# Antibody mutations against a PadR family regulator

The target is a PadR family transcriptional regulator from Thermoprotei: MSRAYRRLVRKLTVEVLWLYVAKVIADSGPMRAYDIRKAIEARFGFRPRAMTVYTVVYRMVREGLLQPVRVGDSTVYSLTELGRRELEAALEYLKRVVLGLSSGSGGPSP

The starting Fv, with heavy chain (HC) and light chain (LC) each numbered sequentially: VH: QVQLQQSGPGLVKPSGTLSLTCAVSGASLSDAALWSWVRQSPGRGLEWIGGIFAGEITVYSPSLKSRVTMSVDQPKNQFSLHLTSVTAADTAVYYCARFSDDDHYWGQGTLVTVSS VL: DIQLTQSPSSLSVSVGDRVTITCRASQAILDDIAWYQQKPGKAPKLLLYAVDKLQSGVPSRFSGSGSGTDFTLTISSLQPEDFATYYCQHEGPYTFFGGGTKVEIK

A model of the two together, with the target as the first chain:
Amino acid sequence: MSRAYRRLVRKLTVEVLWLYVAKVIADSGPMRAYDIRKAIEARFGFRPRAMTVYTVVYRMVREGLLQPVRVGDSTVYSLTELGRRELEAALEYLKRVVLGLSSGSGGPSP
Amino acid sequence: QVQLQQSGPGLVKPSGTLSLTCAVSGASLSDAALWSWVRQSPGRGLEWIGGIFAGEITVYSPSLKSRVTMSVDQPKNQFSLHLTSVTAADTAVYYCARFSDDDHYWGQGTLVTVSS
Amino acid sequence: DIQLTQSPSSLSVSVGDRVTITCRASQAILDDIAWYQQKPGKAPKLLLYAVDKLQSGVPSRFSGSGSGTDFTLTISSLQPEDFATYYCQHEGPYTFFGGGTKVEIK
Repeated sequence: MSRAYRRLVRKLTVEVLWLYVAKVIADSGPMRAYDIRKAIEARFGFRPRAMTVYTVVYRMVREGLLQPVRVGDSTVYSLTELGRRELEAALEYLKRVVLGLSSGSGGPSP
Repeated sequence: QVQLQQSGPGLVKPSGTLSLTCAVSGASLSDAALWSWVRQSPGRGLEWIGGIFAGEITVYSPSLKSRVTMSVDQPKNQFSLHLTSVTAADTAVYYCARFSDDDHYWGQGTLVTVSS
Repeated sequence: DIQLTQSPSSLSVSVGDRVTITCRASQAILDDIAWYQQKPGKAPKLLLYAVDKLQSGVPSRFSGSGSGTDFTLTISSLQPEDFATYYCQHEGPYTFFGGGTKVEIK
């Protein structure tokens, strides 16, 4: 694969990792940061690094997209109402981008 | 280039407080990294003391948690270590470090001796 | 907590030897293992991260492998500058180091 294609993959995975974090939590419920890494790999076929996941999770908490919940001796992260709405908006935006790039002349675009 | 420059006294009296500062250049403390303190004493190898994720979330080693605090000075792009109630067992070379997914940077090291 | 048990604690070897150092985690982990080289009076130097990824500027004679609980650092043909102490590191919510392996000339 070309350098341009590899950059696209990185930009749509690692650089926007919050989407994948939000998605796995939205679909599977609250989970530990370690479990988020496993879920992303199992579902999307790439393995995010631990420091990247922990940093993204902490930023999402600060931004109000996730909230920590204590379960026994562990902390799990759940998606907030704001987090769910932002995920939905981002997925809708990405849909429009794909439609615009895939459409022929005169087709709808985002 | 990311550089970590340590400062602080190399001699601390028993029962006192060990205090070190790490000044960071070439990167921001808000980067996706664990900004850490690590020490190394004869016979124990490398021991992680604690760290600050992205300059915000502090995590301490369970073995040292009761005596350790860390702080961030965001405007100066610096982070600091405070270890209280020191004994001779705390004599070590202390390093600050930046741990990210594909790059690790270390400060120059500071020998801190706990002696009367 | 993840504990790392590193073996052997020391090796006496000759230039040109193949060197293998092992690091065992107390529970299964993914790919959050790094390897360091340290020479006296200097800070540790990163060799490998993510089990098997070479840091920029590290010679290709260094390689890493492993999964689950068992990880290895291999030096395919030891050079004079490779006599040092080697550490494994696990990068989790807490960071842990192995006890070290001192590689000495015989």

All structures are predictions, and each effect on binding is judged by a model's interface score rather than measured.

## HC A33->H + HC D101->Y

This design, mutated in CDR-H1 and CDR-H3, is inferior by the score to the starting Fv. Neither has a reliable pose, so contacts cannot explain the difference. The starting Fv remains the parent sequence, the best so far and the basis for the next design.

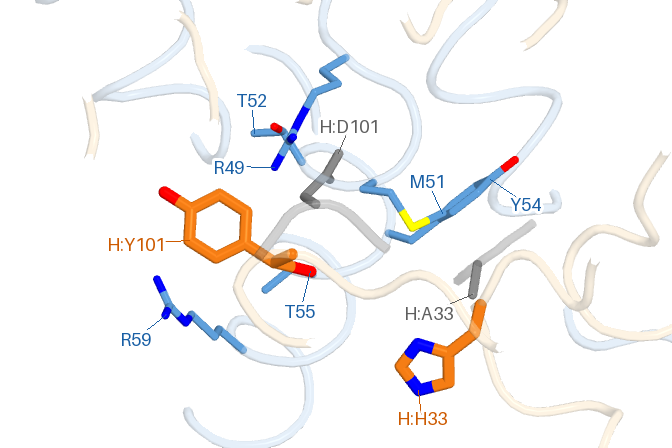
HC A33->H + HC D101->Y near target M51, T52 and Y54, with the old binder laid onto the new pose (old side chains gray, new orange, target blue). These views use one predicted model apiece and draw its polar contacts as dashes; the description keeps to bonds found in a majority of the models.

## LC P93->M

Computed binding goes up sharply with this CDR-L3 mutation, which enters the parent sequence. A well-defined pose emerges: LC M93 packs against target A33, Y54, V57, Y58 and Y77, while its backbone hydrogen-bonds to target Y34 and Y58. A long, flexible, nonpolar side chain probably suits this largely aromatic pocket.

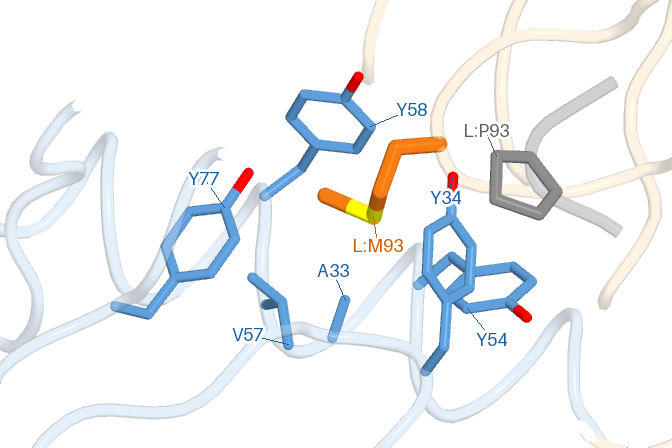
LC P93->M among target A33, Y34, Y54, V57, Y58 and Y77.

## LC H90->Y

This CDR-L3 design is inferior by the score and is dropped. Histidine rests against target Y34, whereas the larger tyrosine makes no lasting contact, perhaps because it does not fit. LC L30 picks up target Y34, but HC contacts with target R49 and R62 weaken.

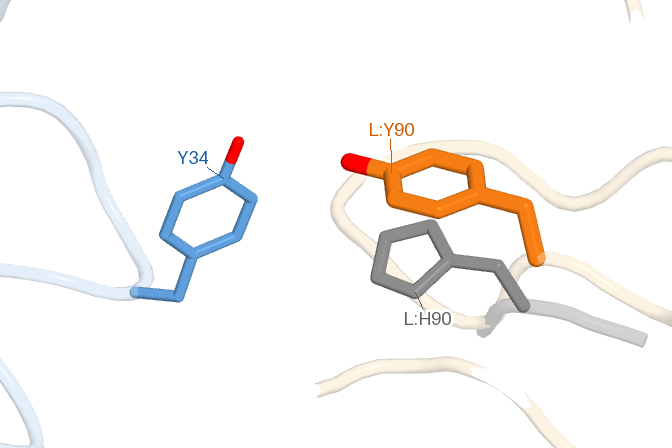
LC H90->Y beside target Y34.

## HC D101->N + HC D102->N

With both CDR-H3 mutations, computed binding goes down steeply, so the parent sequence stands. HC D101 packs against target R49 and A50 and hydrogen-bonds to the backbone of A50 and M51, while HC D102 forms a salt bridge with target R49. The asparagines only graze this patch. Since they are similar in shape to aspartate, the lost charge is the likely cause, though the two positions' shares are unknown.

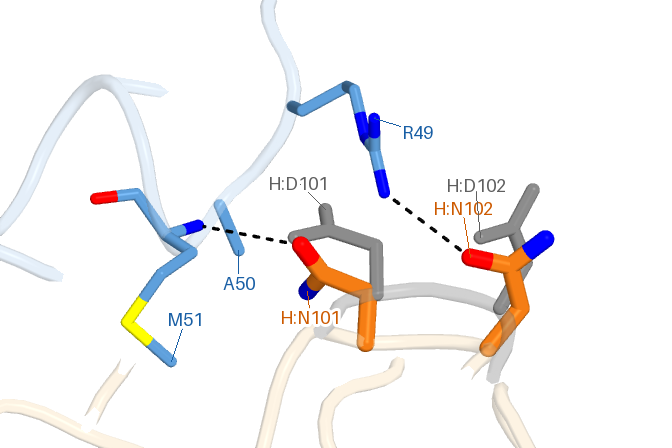
HC D101->N + HC D102->N with target R49, A50 and M51.

## HC A32->G

Removing this CDR-H1 methyl group gives a far inferior score, and alanine stays. It only brushes target M51 and T52, yet with glycine no dependable pose remains. Such light contact explains little; added loop flexibility may contribute.

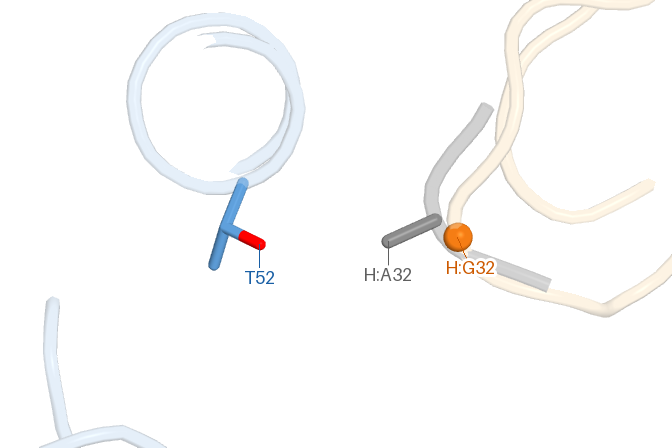
HC A32->G near target T52, with the variant laid onto the earlier pose.

## LC G92->N

Computed binding falls a long way with this CDR-L3 mutation, which is discarded. Glycine lies lightly against target Y34 and Y54, and asparagine leaves the pose uncertain. The loop may need glycine's small size or backbone freedom next to LC M93.

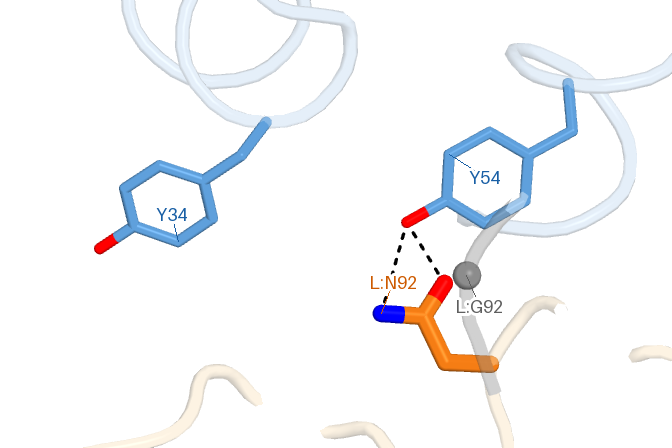
LC G92->N near target Y34 and Y54.

## HC A32->V + HC D101->M

By the score, this CDR-H1 and CDR-H3 pair is far inferior to the parent sequence, which is kept. The model no longer settles on a pose. Methionine cannot reproduce aspartate's hydrogen bonds to the target backbone, and valine may crowd target M51 and T52; either could be responsible.

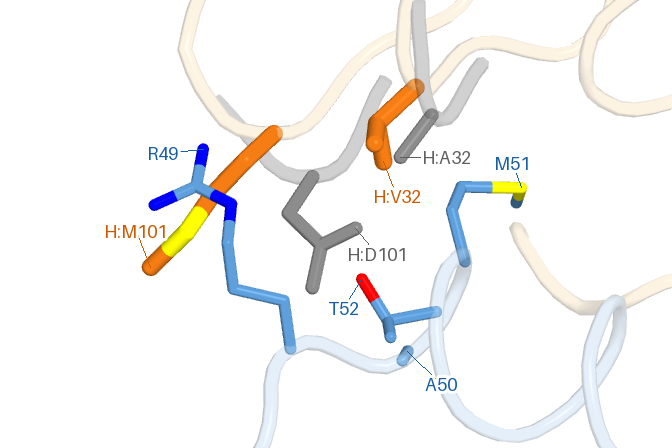
HC A32->V + HC D101->M near target R49, A50, M51 and T52, with the variant laid onto the earlier pose.

## HC L34->F

This CDR-H1 mutation sends computed binding far down and is not retained. Leucine scarcely reaches target M51, whereas phenylalanine packs against target M51 and T55, but in a different pose. The ring may gain its contacts by displacing a better overall arrangement.

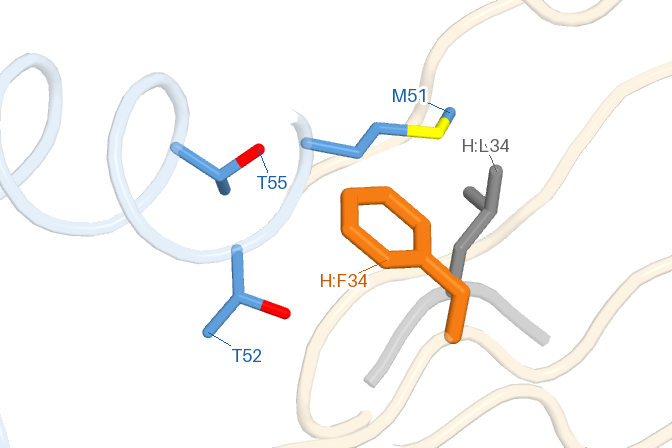
HC L34->F with target M51, T52 and T55, the old binder laid onto the new pose.

## LC E91->L

The design is superior by the score, and this CDR-L3 leucine joins the parent sequence. Both glutamate and leucine pack against target M51. The partner is unchanged, so the gain plausibly comes from placing a nonpolar side chain against methionine instead of a charge.

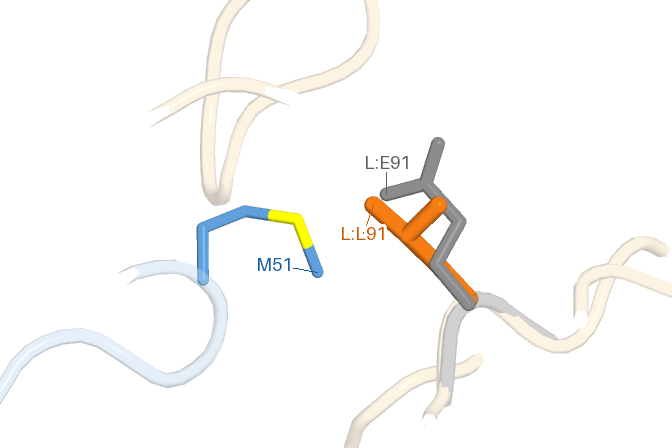
LC E91->L against target M51.

## HC E56->D + LC L30->E

Computed binding goes up, and both mutations carry forward. In CDR-H2, the shorter aspartate keeps glutamate's salt bridges to target R59 and R62 while giving up its packing against them. In CDR-L1, glutamate lies against target K38 as leucine did, now offering a complementary charge, though without a salt bridge. Neither mutation can be credited alone.

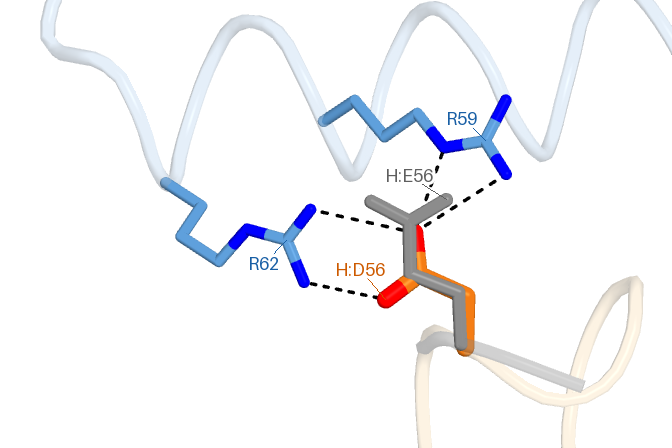
HC E56->D with target R59 and R62.

## LC G92->Y + LC M93->P

This CDR-L3 pair proves far inferior by the score and is set aside. Tyrosine reaches target A50, M51 and Y54, more than glycine does, but proline keeps only target Y54 from methionine's pocket and loses both backbone hydrogen bonds. HC D101 gains a salt bridge to target R49, while HC packing on target A50, T55 and R62 is reduced. The new contacts apparently cannot offset the losses.

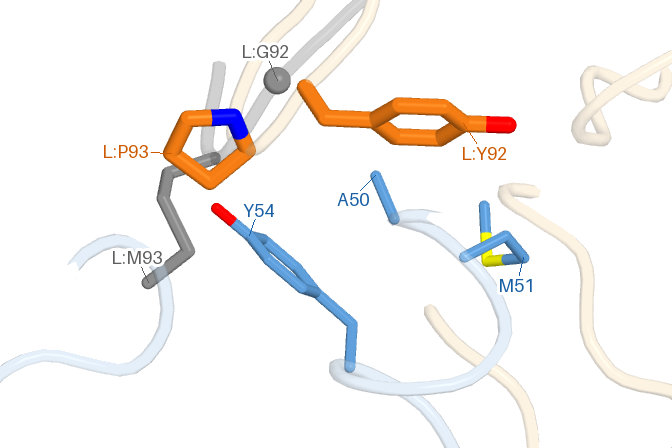
LC G92->Y + LC M93->P with target A50, M51 and Y54, the old binder laid onto the new pose.

## HC D101->F + LC M93->L

Computed binding goes down heavily with these CDR-H3 and CDR-L3 mutations, leaving the parent sequence unchanged. No credible pose survives. Phenylalanine cannot make the backbone hydrogen bonds of HC D101, or the salt bridge to target R37 that it has in the current parent sequence. Branched leucine may also fit methionine's pocket poorly, but the effects cannot be separated.

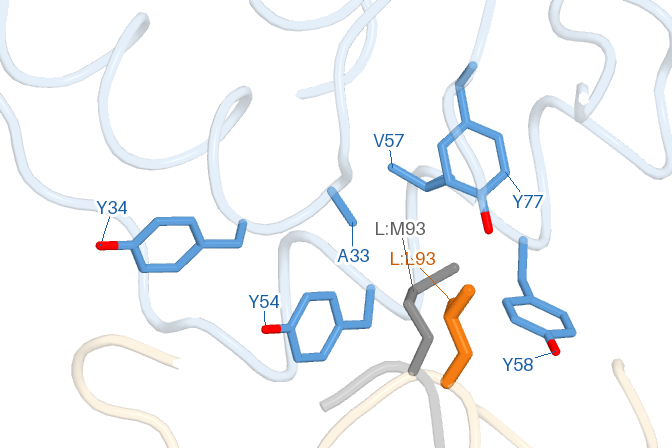
LC M93->L among target A33, Y34, Y54, V57, Y58 and Y77.

## LC D31->F

The score is essentially level after this CDR-L1 mutation, so aspartate is retained. Its salt bridge to target R37 disappears, phenylalanine finds no stable partner, and LC M93 loses touch with target Y34. The contacts do not explain why this costs so little.

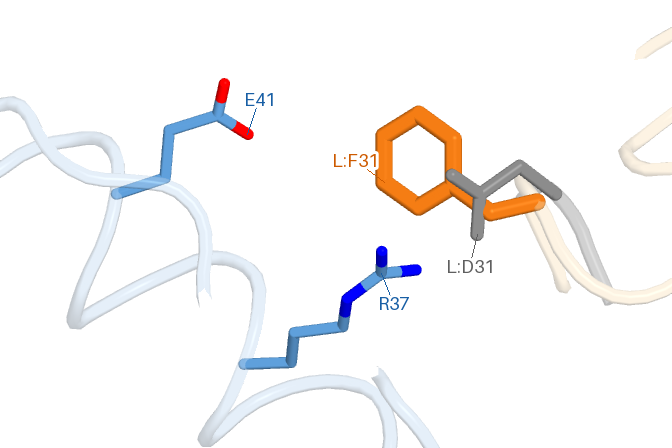
LC D31->F near target R37 and E41.

## LC M93->P + LC Y94->K

A far inferior score keeps this CDR-L3 design from replacing the parent sequence. Proline holds target A33, Y54 and Y58, including the hydrogen bond to Y58, but loses Y34, V57 and Y77. At LC 94, tyrosine skims target Y34 and Y58, and lysine only Y58. Incomplete pocket filling is a likely cause, though a positive charge near this basic target may also hurt.

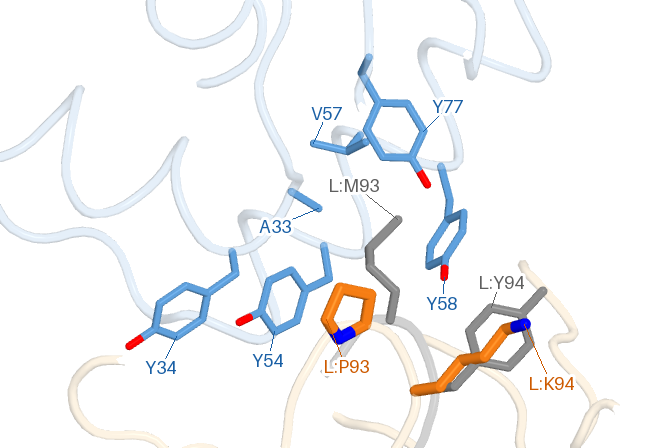
LC M93->P + LC Y94->K with target A33, Y34, Y54, V57, Y58 and Y77.

## HC A32->G + HC V59->F

Here computed binding drops sharply, and neither mutation is kept. HC V59, in CDR-H2, packs against target Y58 in the parent sequence, but the new design has no trustworthy pose. The CDR-H1 glycine was already very damaging alone, so this says little about phenylalanine.

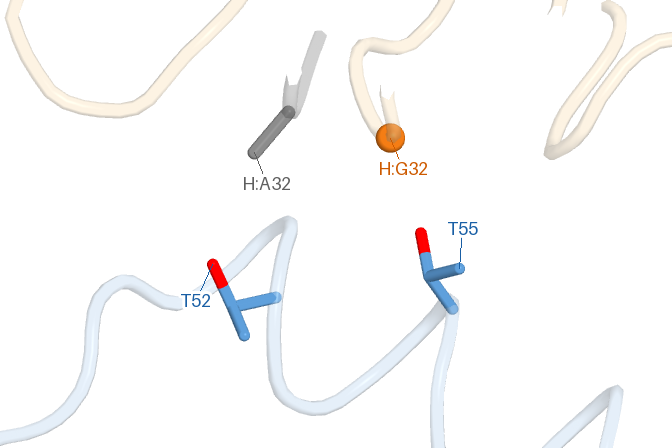
HC A32->G near target T52 and T55.

## LC M93->V

Valine at this CDR-L3 position is far inferior by the score, and methionine stays. The pose becomes unreliable with this mutation alone. Short, branched valine presumably cannot span the pocket from target A33 to V57 and Y77, so being nonpolar seems insufficient.

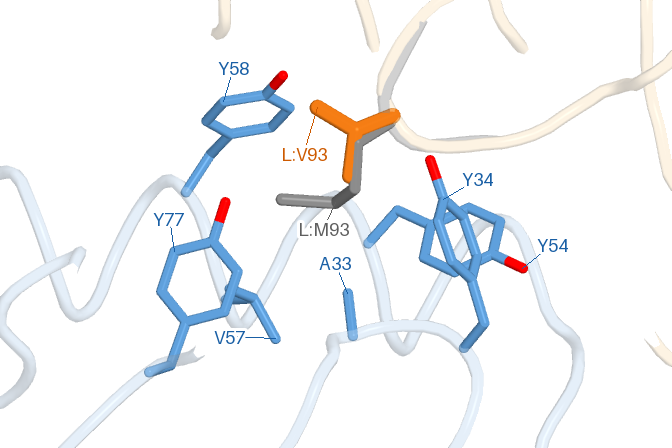
LC M93->V among target A33, Y34, Y54, V57, Y58 and Y77, with the variant laid onto the earlier pose.

## What this target wants from a binder

The best design carries LC P93->M + LC E91->L + HC E56->D + LC L30->E. It is far superior to the start by the score and has a confidently predicted interface.

Its sequence is: VH: QVQLQQSGPGLVKPSGTLSLTCAVSGASLSDAALWSWVRQSPGRGLEWIGGIFAGDITVYSPSLKSRVTMSVDQPKNQFSLHLTSVTAADTAVYYCARFSDDDHYWGQGTLVTVSS VL: DIQLTQSPSSLSVSVGDRVTITCRASQAIEDDIAWYQQKPGKAPKLLLYAVDKLQSGVPSRFSGSGSGTDFTLTISSLQPEDFATYYCQHLGMYTFFGGGTKVEIK

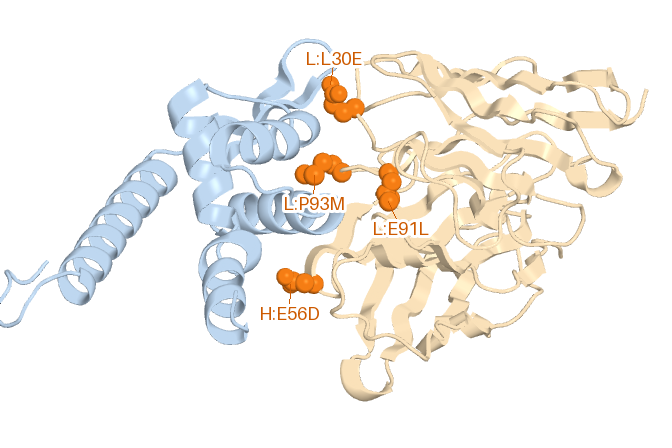
The whole final complex, with the target pale blue, the binder pale orange and side chains that differ from the start as orange spheres.

The predictions favor a nonpolar core. LC M93 fills the pocket formed by target A33, Y34, Y54, V57, Y58 and Y77, LC L91 covers target M51, and LC H90 meets target Y34. HC F53, I57 and V59 add packing along the target helix from M51 to R62.

Around this core, they favor acidic side chains facing basic ones: HC D56 at target R59 and R62, HC D101 and D102 at target R37 and R49, and LC E30 near target K38. HC D101 also engages the target backbone at A50 and M51. The LC D31 salt bridge appears dispensable.

The predictions argue against replacing LC M93 with proline or valine, neutralizing the CDR-H3 aspartate pair, or adding bulk at LC H90, LC G92 or HC L34. HC A32 and LC G92 are best left alone, even though they make little direct contact.